# A nanobody against a DUF1659 domain-containing protein

The target is a DUF1659 domain-containing protein from Peptostreptococcaceae incertae sedis, possibly just one domain of it. The binder is a 118-residue nanobody.

Target sequence: MPVNSIKTETSLRLRYSLGLDQNGIEKFQTKTIRNFRVNILDNDLYQFADMLSNLQENFLVSVNRIDNSILSE

Starting nanobody: QVQLVESGGGLVQAGGSLRLSCVVSGSVEYIVNTGWYRQAPGKQRELVAAIQGSGKTRYVDSVKGRFTISKDNAKKTVYLQMNSLKPEDTADYFCNLNRFSYSPAEVWGQGTQVTVSS

Computed backbone of the complex, before any changes:
Amino acid sequence: MPVNSIKTETSLRLRYSLGLDQNGIEKFQTKTIRNFRVNILDNDLYQFADMLSNLQENFLVSVNRIDNSILSE
Amino acid sequence: QVQLVESGGGLVQAGGSLRLSCVVSGSVEYIVNTGWYRQAPGKQRELVAAIQGSGKTRYVDSVKGRFTISKDNAKKTVYLQMNSLKPEDTADYFCNLNRFSYSPAEVWGQGTQVTVSS
């Protein structure tokens, strides 16, 4: 039986470095933005992440696209 | 597929300078940041410097004022200018790259050795 995959949610995960704490340990902050249109282009998500990064001081460590899907028959 | 090739390492006297190069080949879209890490024998790999696509930079405190990271987008190359070198800077230096992706994956080069003699 063929299995159908239906994308239900697209999210953007941004990870920032907050610099070193007083013990020399690097701290990070993760922000996840939800409810993007599931057909949104990677280039548009990347450009959006770049613009957001430029509006704040912390160093952008990583950017990930997260797509959730349901599987059905 | 992305490949990183480091060059410019060598032996240098304390107080001297070296410039490391990291040439990026393959798919170069959606780069988030590129950086230099180093690893001395028996120690963990540590961040030295990183540069974001916007030009924002970050340095470990021990190299601030001595090292400068820069990039040349036309040559797909990231540079680390190392001035006022000290024996404690002796290490293997590795280039690292992070891209916008569906899964977290870093790309690393094979490294270039820097040895600073006293």

The site combines a helical face (D42 to N54), a loop (Q56 to L60) and strand residues including S17, E26 and V61 to R65. Numbering is sequential along each chain and follows no antibody scheme. Changes are always in the binder, and each design is built on the running best. All structures and outcomes here are computed, and none is measured.

## CDR contacts with the helical face and the F59 loop

Design 1 makes R58E and Y102I, and predicted binding is sharply down. Binder R58 in CDR2 had hydrogen-bonded to target S17, formed a salt bridge with E26 and packed against F59, while binder Y102 in CDR3 met target D42 and R65. The variant cannot be placed reliably. Glutamate may repel E26, and isoleucine cannot hydrogen-bond to D42, but the effects are not separated.

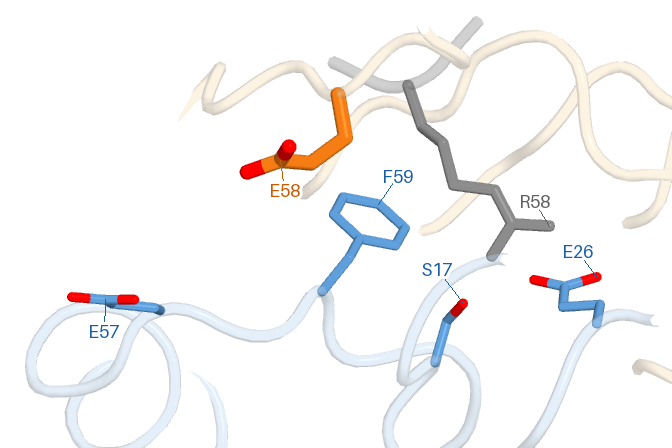
R58E near target S17, E26, E57 and F59, with the old side chain gray, the new one orange and target residues blue. Each close-up shows one of several predicted models, with close polar atoms joined by dashes; some don't hold up in repeat predictions, and the text doesn't count them.

Design 2, with Q52L and Y102R, is predicted to bind far worse than the running best. Binder Q52 in CDR2 had hydrogen-bonded to target S53 and the L60 backbone, which a leucine side chain cannot do. Arginine at 102 could also repel target R65. With no dependable model of the complex, both explanations are inferences.

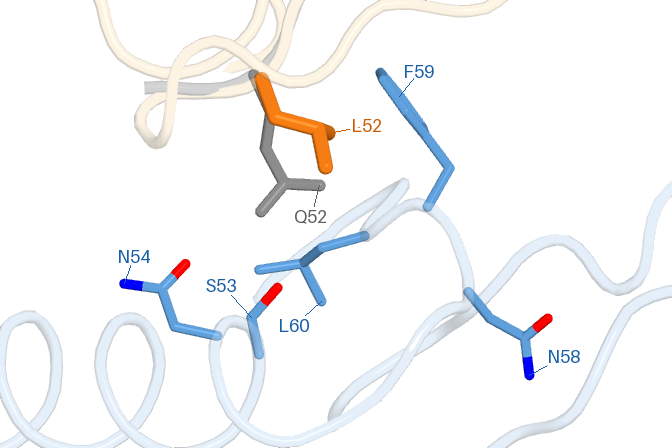
Q52L, overlaid on the earlier pose, near target S53, F59 and L60.

With Y30F and I51D in design 3, modelled association deteriorates greatly. Binder Y30 in CDR1 had rested against target D42, N43 and Y46, whereas binder I51 only grazed F59. No clear binding arrangement emerges. The lost hydroxyl may matter, or aspartate may disturb a position that usually faces the nanobody core.

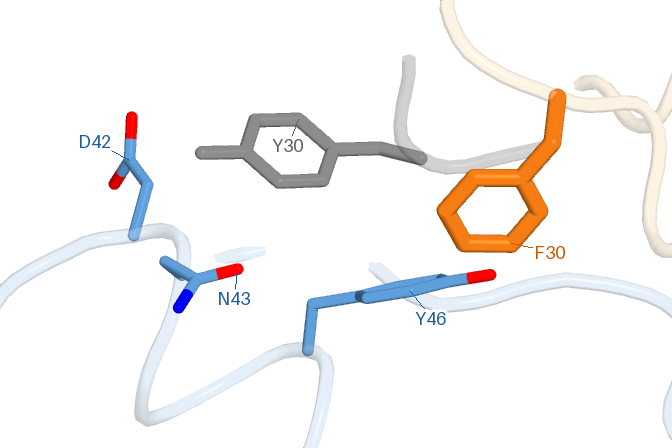
Y30F, overlaid on the earlier pose, near target D42, N43 and Y46.

In design 4, K56R and R58N are expected to weaken binding greatly. Binder K56 in CDR2 had hydrogen-bonded to the backbone of target S53, Q56 and N58, a pocket that may not suit arginine's broader tip. Asparagine at 58 cannot form the salt bridge to target E26. The variant's placement is uncertain.

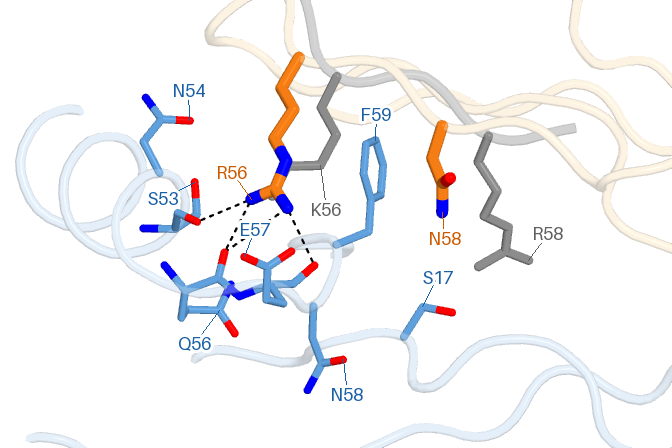
K56R and R58N near target S17, S53, Q56, N58 and F59.

For design 5, I31H with T57I, predicted binding falls steeply. Binder I31 had hydrogen-bonded to target Y46 through its backbone, and binder T57 only brushed F59. These contacts do not explain the result, and the variant yields no reliable complex to inspect.

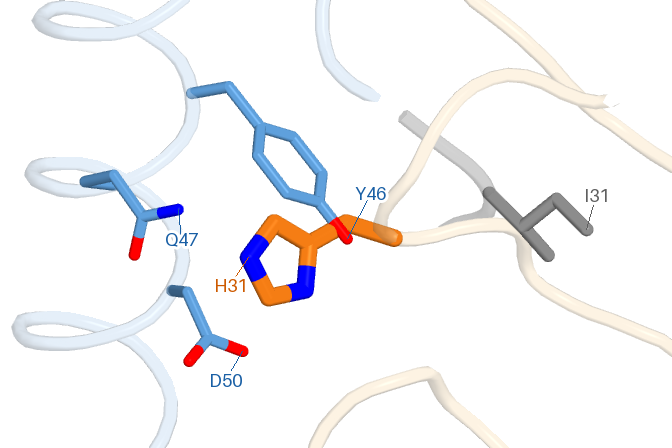
I31H, overlaid on the earlier pose, near target Y46, Q47 and D50.

Design 6 combines R58Y and S103R, and its computed binding is far poorer. Tyrosine at 58 could still lie against target F59 but has no charge for E26. Binder S103 had scant contact with target N64, and arginine adds bulk there. No trustworthy pose is available to distinguish the two effects.

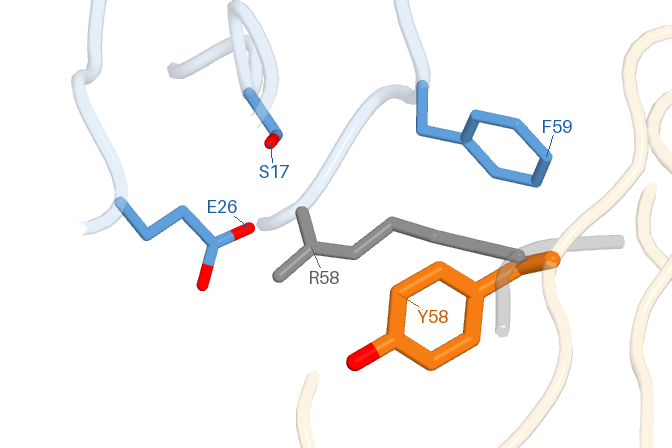
R58Y near target S17, E26 and F59.

With Y30S alone in design 7, predicted association becomes much weaker. Serine lacks the ring that covered target D42, N43 and Y46, and the binder no longer settles into a definite position. This single change suggests that the helical face needs a large side chain at 30.

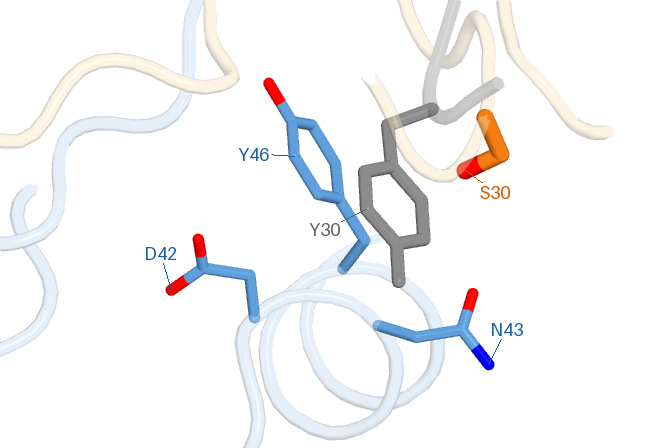
Y30S near target D42, N43 and Y46.

In design 8, Y30N and Q52L are expected to reduce binding severely. The pair removes both the ring against target Y46 and the amide that bonded to S53 and L60. The complex is again poorly defined, and either loss could be responsible. The starting nanobody remains the running best.

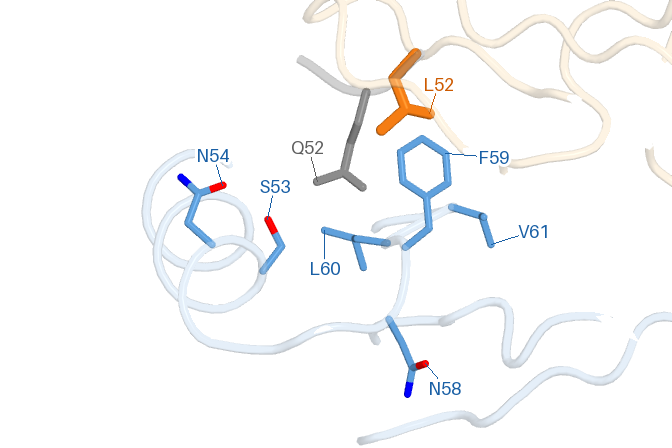
Q52L near target S53, F59, L60 and V61.

## The margins of CDR1 and CDR3

Design 9 makes V28I, and predicted binding is up. Neither side chain at this CDR1 position touches the target consistently, and binder Y102 loses its contacts with target D42. The contacts therefore do not explain the gain, although the larger side chain might support the shape of CDR1. V28I is carried forward.

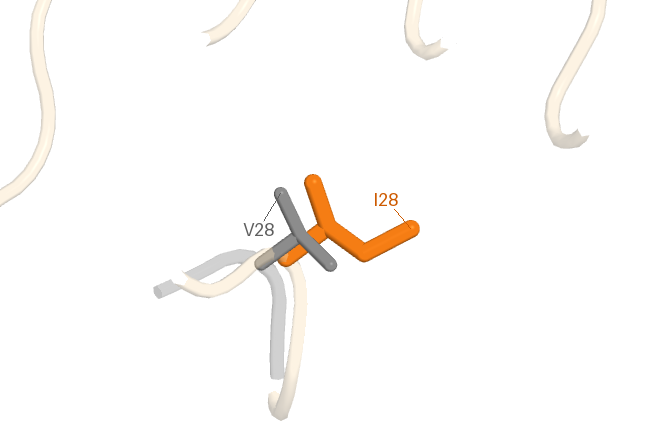
V28I, with no target residue close enough to be drawn.

Design 10, with N98V and S103D in CDR3, is predicted to bind better than the running best. Binder N98 only skimmed target V61, whereas V98 packs against S62, plausibly because a compact, branched side chain fits against the strand. D103 makes no lasting contact in this model. Binder R58 gains packing on target S17, and binder S101 loses its backbone bond to R65. Neither change can be credited alone, and both are kept.

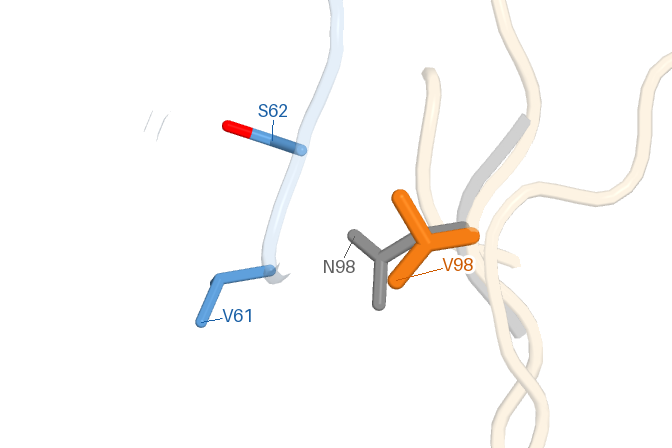
N98V near target V61 and S62.

## CDR2 around target F59, and CDR3 along the strand

With A50R and G53P in design 11, modelled association improves. Binder A50 had only packed against target F59. R50 keeps that contact and takes over the S17 hydrogen bond and E26 salt bridge from binder R58, which now bonds to the backbone of target E57. Proline at 53 lightly touches target Y46, where glycine had no steady contact, and may stiffen CDR2. Both changes enter the running best.

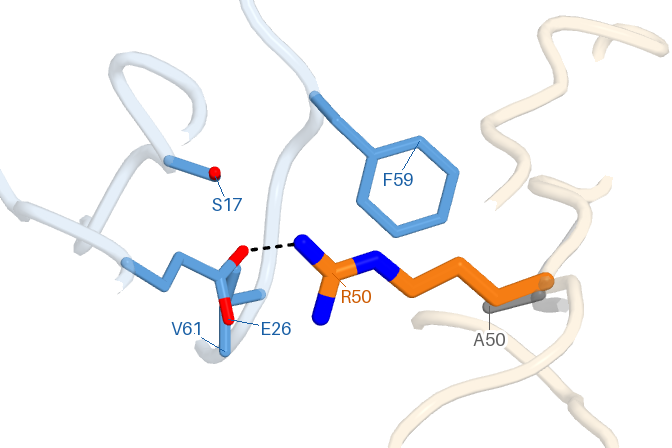
A50R near target S17, E26, F59 and V61.

In design 12, R50K is expected to weaken binding. Lysine still packs on target F59 but loses S17 and E26, so binder R58 returns to them and releases E57. Positive charge alone appears insufficient at 50. Arginine's longer reach and forked tip probably let it serve both partners, leaving R58 free for the loop.

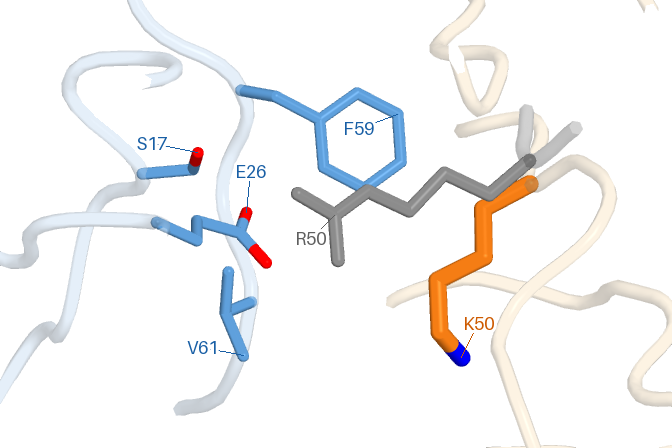
R50K near target S17, E26, F59 and V61.

For design 13, K56R with F100M, predicted binding is down. Binder F100 had packed against target L12, D42, L45, Y46 and V63 to R65. Methionine loses L12, N64 and R65, perhaps because it fills the space less fully than a ring. R56 bonds to the backbone of target E57 in place of N58 and leaves F59. Binder S101 gains hydrogen bonds while Y30, R50 and Q52 lose some, and the cost of F100M is not isolated.

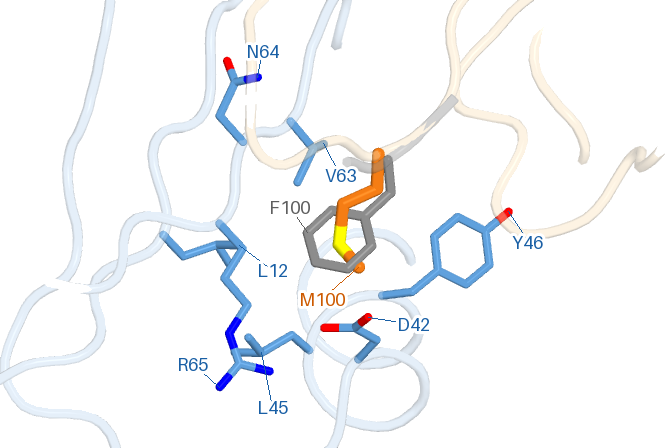
F100M near target L12, L45, Y46, V63 and R65.

Design 14 carries I51M and Q52F, and its computed binding is far worse. Phenylalanine cannot replace the hydrogen bonds from binder Q52 to target S53 and L60, and it may crowd F59. Methionine at 51, a position with little target contact, could alter the packing beneath CDR2. No convincing complex is obtained to test either idea.

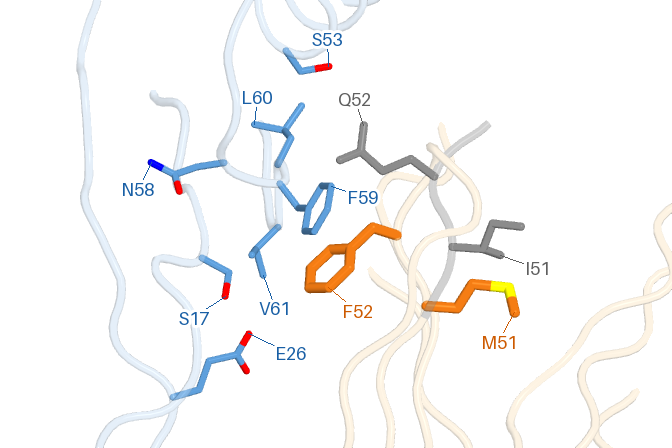
Q52F and I51M near target S53, F59, L60 and V61.

With K56Y in design 15, predicted association deteriorates. Tyrosine bonds only to the backbone of target E57, giving up lysine's bonds to S53, Q56 and N58 and its packing on F59. Binder S54 also loses its bond to target N54. A small charged tip on a flexible chain seems to suit this cluster of backbone oxygens better than a rigid ring does.

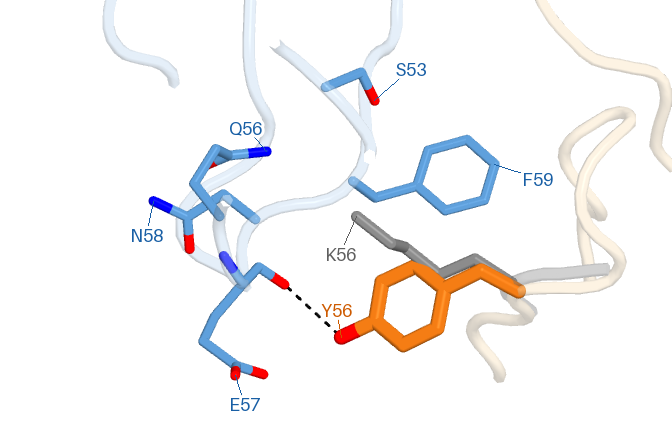
K56Y near target S53, Q56, E57, N58 and F59.

In design 16, R50A and R58N are expected to lower affinity. Both new residues still pack against target F59, but the bonds to S17, E26 and the E57 backbone disappear. With both arginines gone, neither position can pair with E26, and packing alone apparently does not compensate.

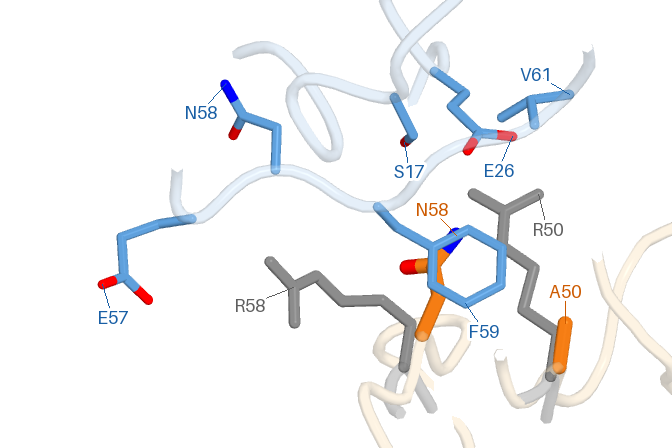
R50A and R58N near target S17, E26, E57 and F59.

Design 17 makes R99D and P104F, and predicted binding drops sharply. Binder R99 and P104 had only marginal contact with target V63 and N64, respectively, which does not account for the loss. Reversing a charge or removing a proline might reshape CDR3, but the variant's position on the target is unresolved.

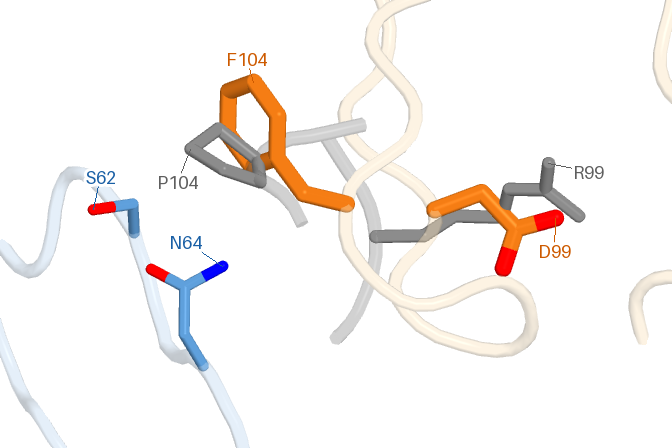
P104F and R99D, overlaid on the earlier pose, near target S62 and N64.

Design 18, with K56R alone, is predicted to bind worse than the running best. Arginine bonds to the backbone of target S53 and E57 but loses Q56, N58 and the packing on F59. Binder Y30, R50 and Q52 also lose contacts. Since the charge is unchanged, lysine's shape probably matters, and this change may explain at least part of the loss in design 13.

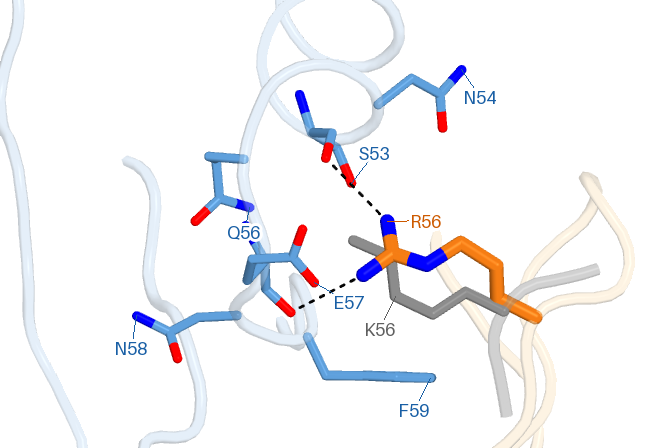
K56R near target S53, Q56, E57, N58 and F59.

With Q52F and T57F in design 19, modelled association is greatly reduced. The amide that linked binder position 52 to target S53 and L60 is removed again, and another ring replaces a threonine at the fringe of F59. No reliable pose results. Every replacement of Q52 fares badly, although each is nonpolar and accompanied by a second change.

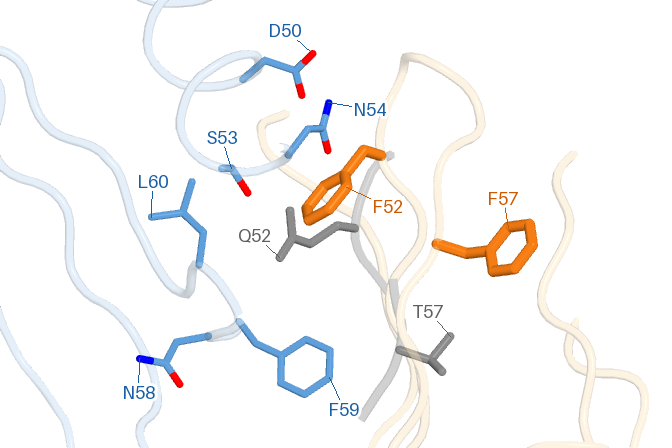
Q52F and T57F, overlaid on the earlier pose, near target S53, N54, F59 and L60.

## The whole interface

The overall best is design 11, carrying V28I, A50R, G53P, N98V and S103D. It is predicted to bind far better than the starting nanobody, and its interface is modelled with confidence.

Final nanobody: QVQLVESGGGLVQAGGSLRLSCVVSGSIEYIVNTGWYRQAPGKQRELVARIQPSGKTRYVDSVKGRFTISKDNAKKTVYLQMNSLKPEDTADYFCNLVRFSYDPAEVWGQGTQVTVSS

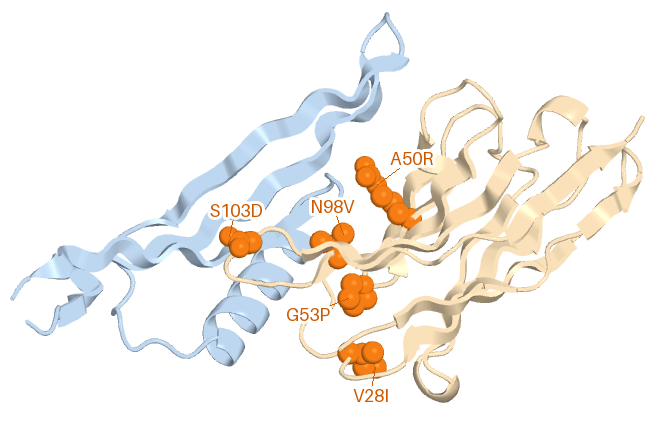
The final complex, with the target pale blue, the binder pale orange and side chains that differ from the start as orange spheres.

On the helical face, the predictions favor large aromatic side chains: binder Y30 against target D42, N43 and Y46 and, less certainly, F100 between that face and the V63 strand. Along the strand, binder V32 and V98 supply compact packing, while S101 and D103 form hydrogen bonds through their backbones.

Around target F59, the predictions favor side chains that both pack and hydrogen-bond. These are binder R50 for target S17 and E26, R58 for the E57 backbone, K56 for the backbone of S53, Q56 and N58, Q52 for S53 and L60, and N33 for the backbone of L60 and V61. Away from the main contacts, isoleucine is favored at 28, and P53 is supported only together with R50.

The predictions argue against shrinking Y30, replacing K56 with arginine or tyrosine, substituting lysine for R50 and removing both CDR2 arginines. Nonpolar residues at 52 and drastic changes at positions that may shape the loops also look unfavorable, although that evidence comes only from paired changes.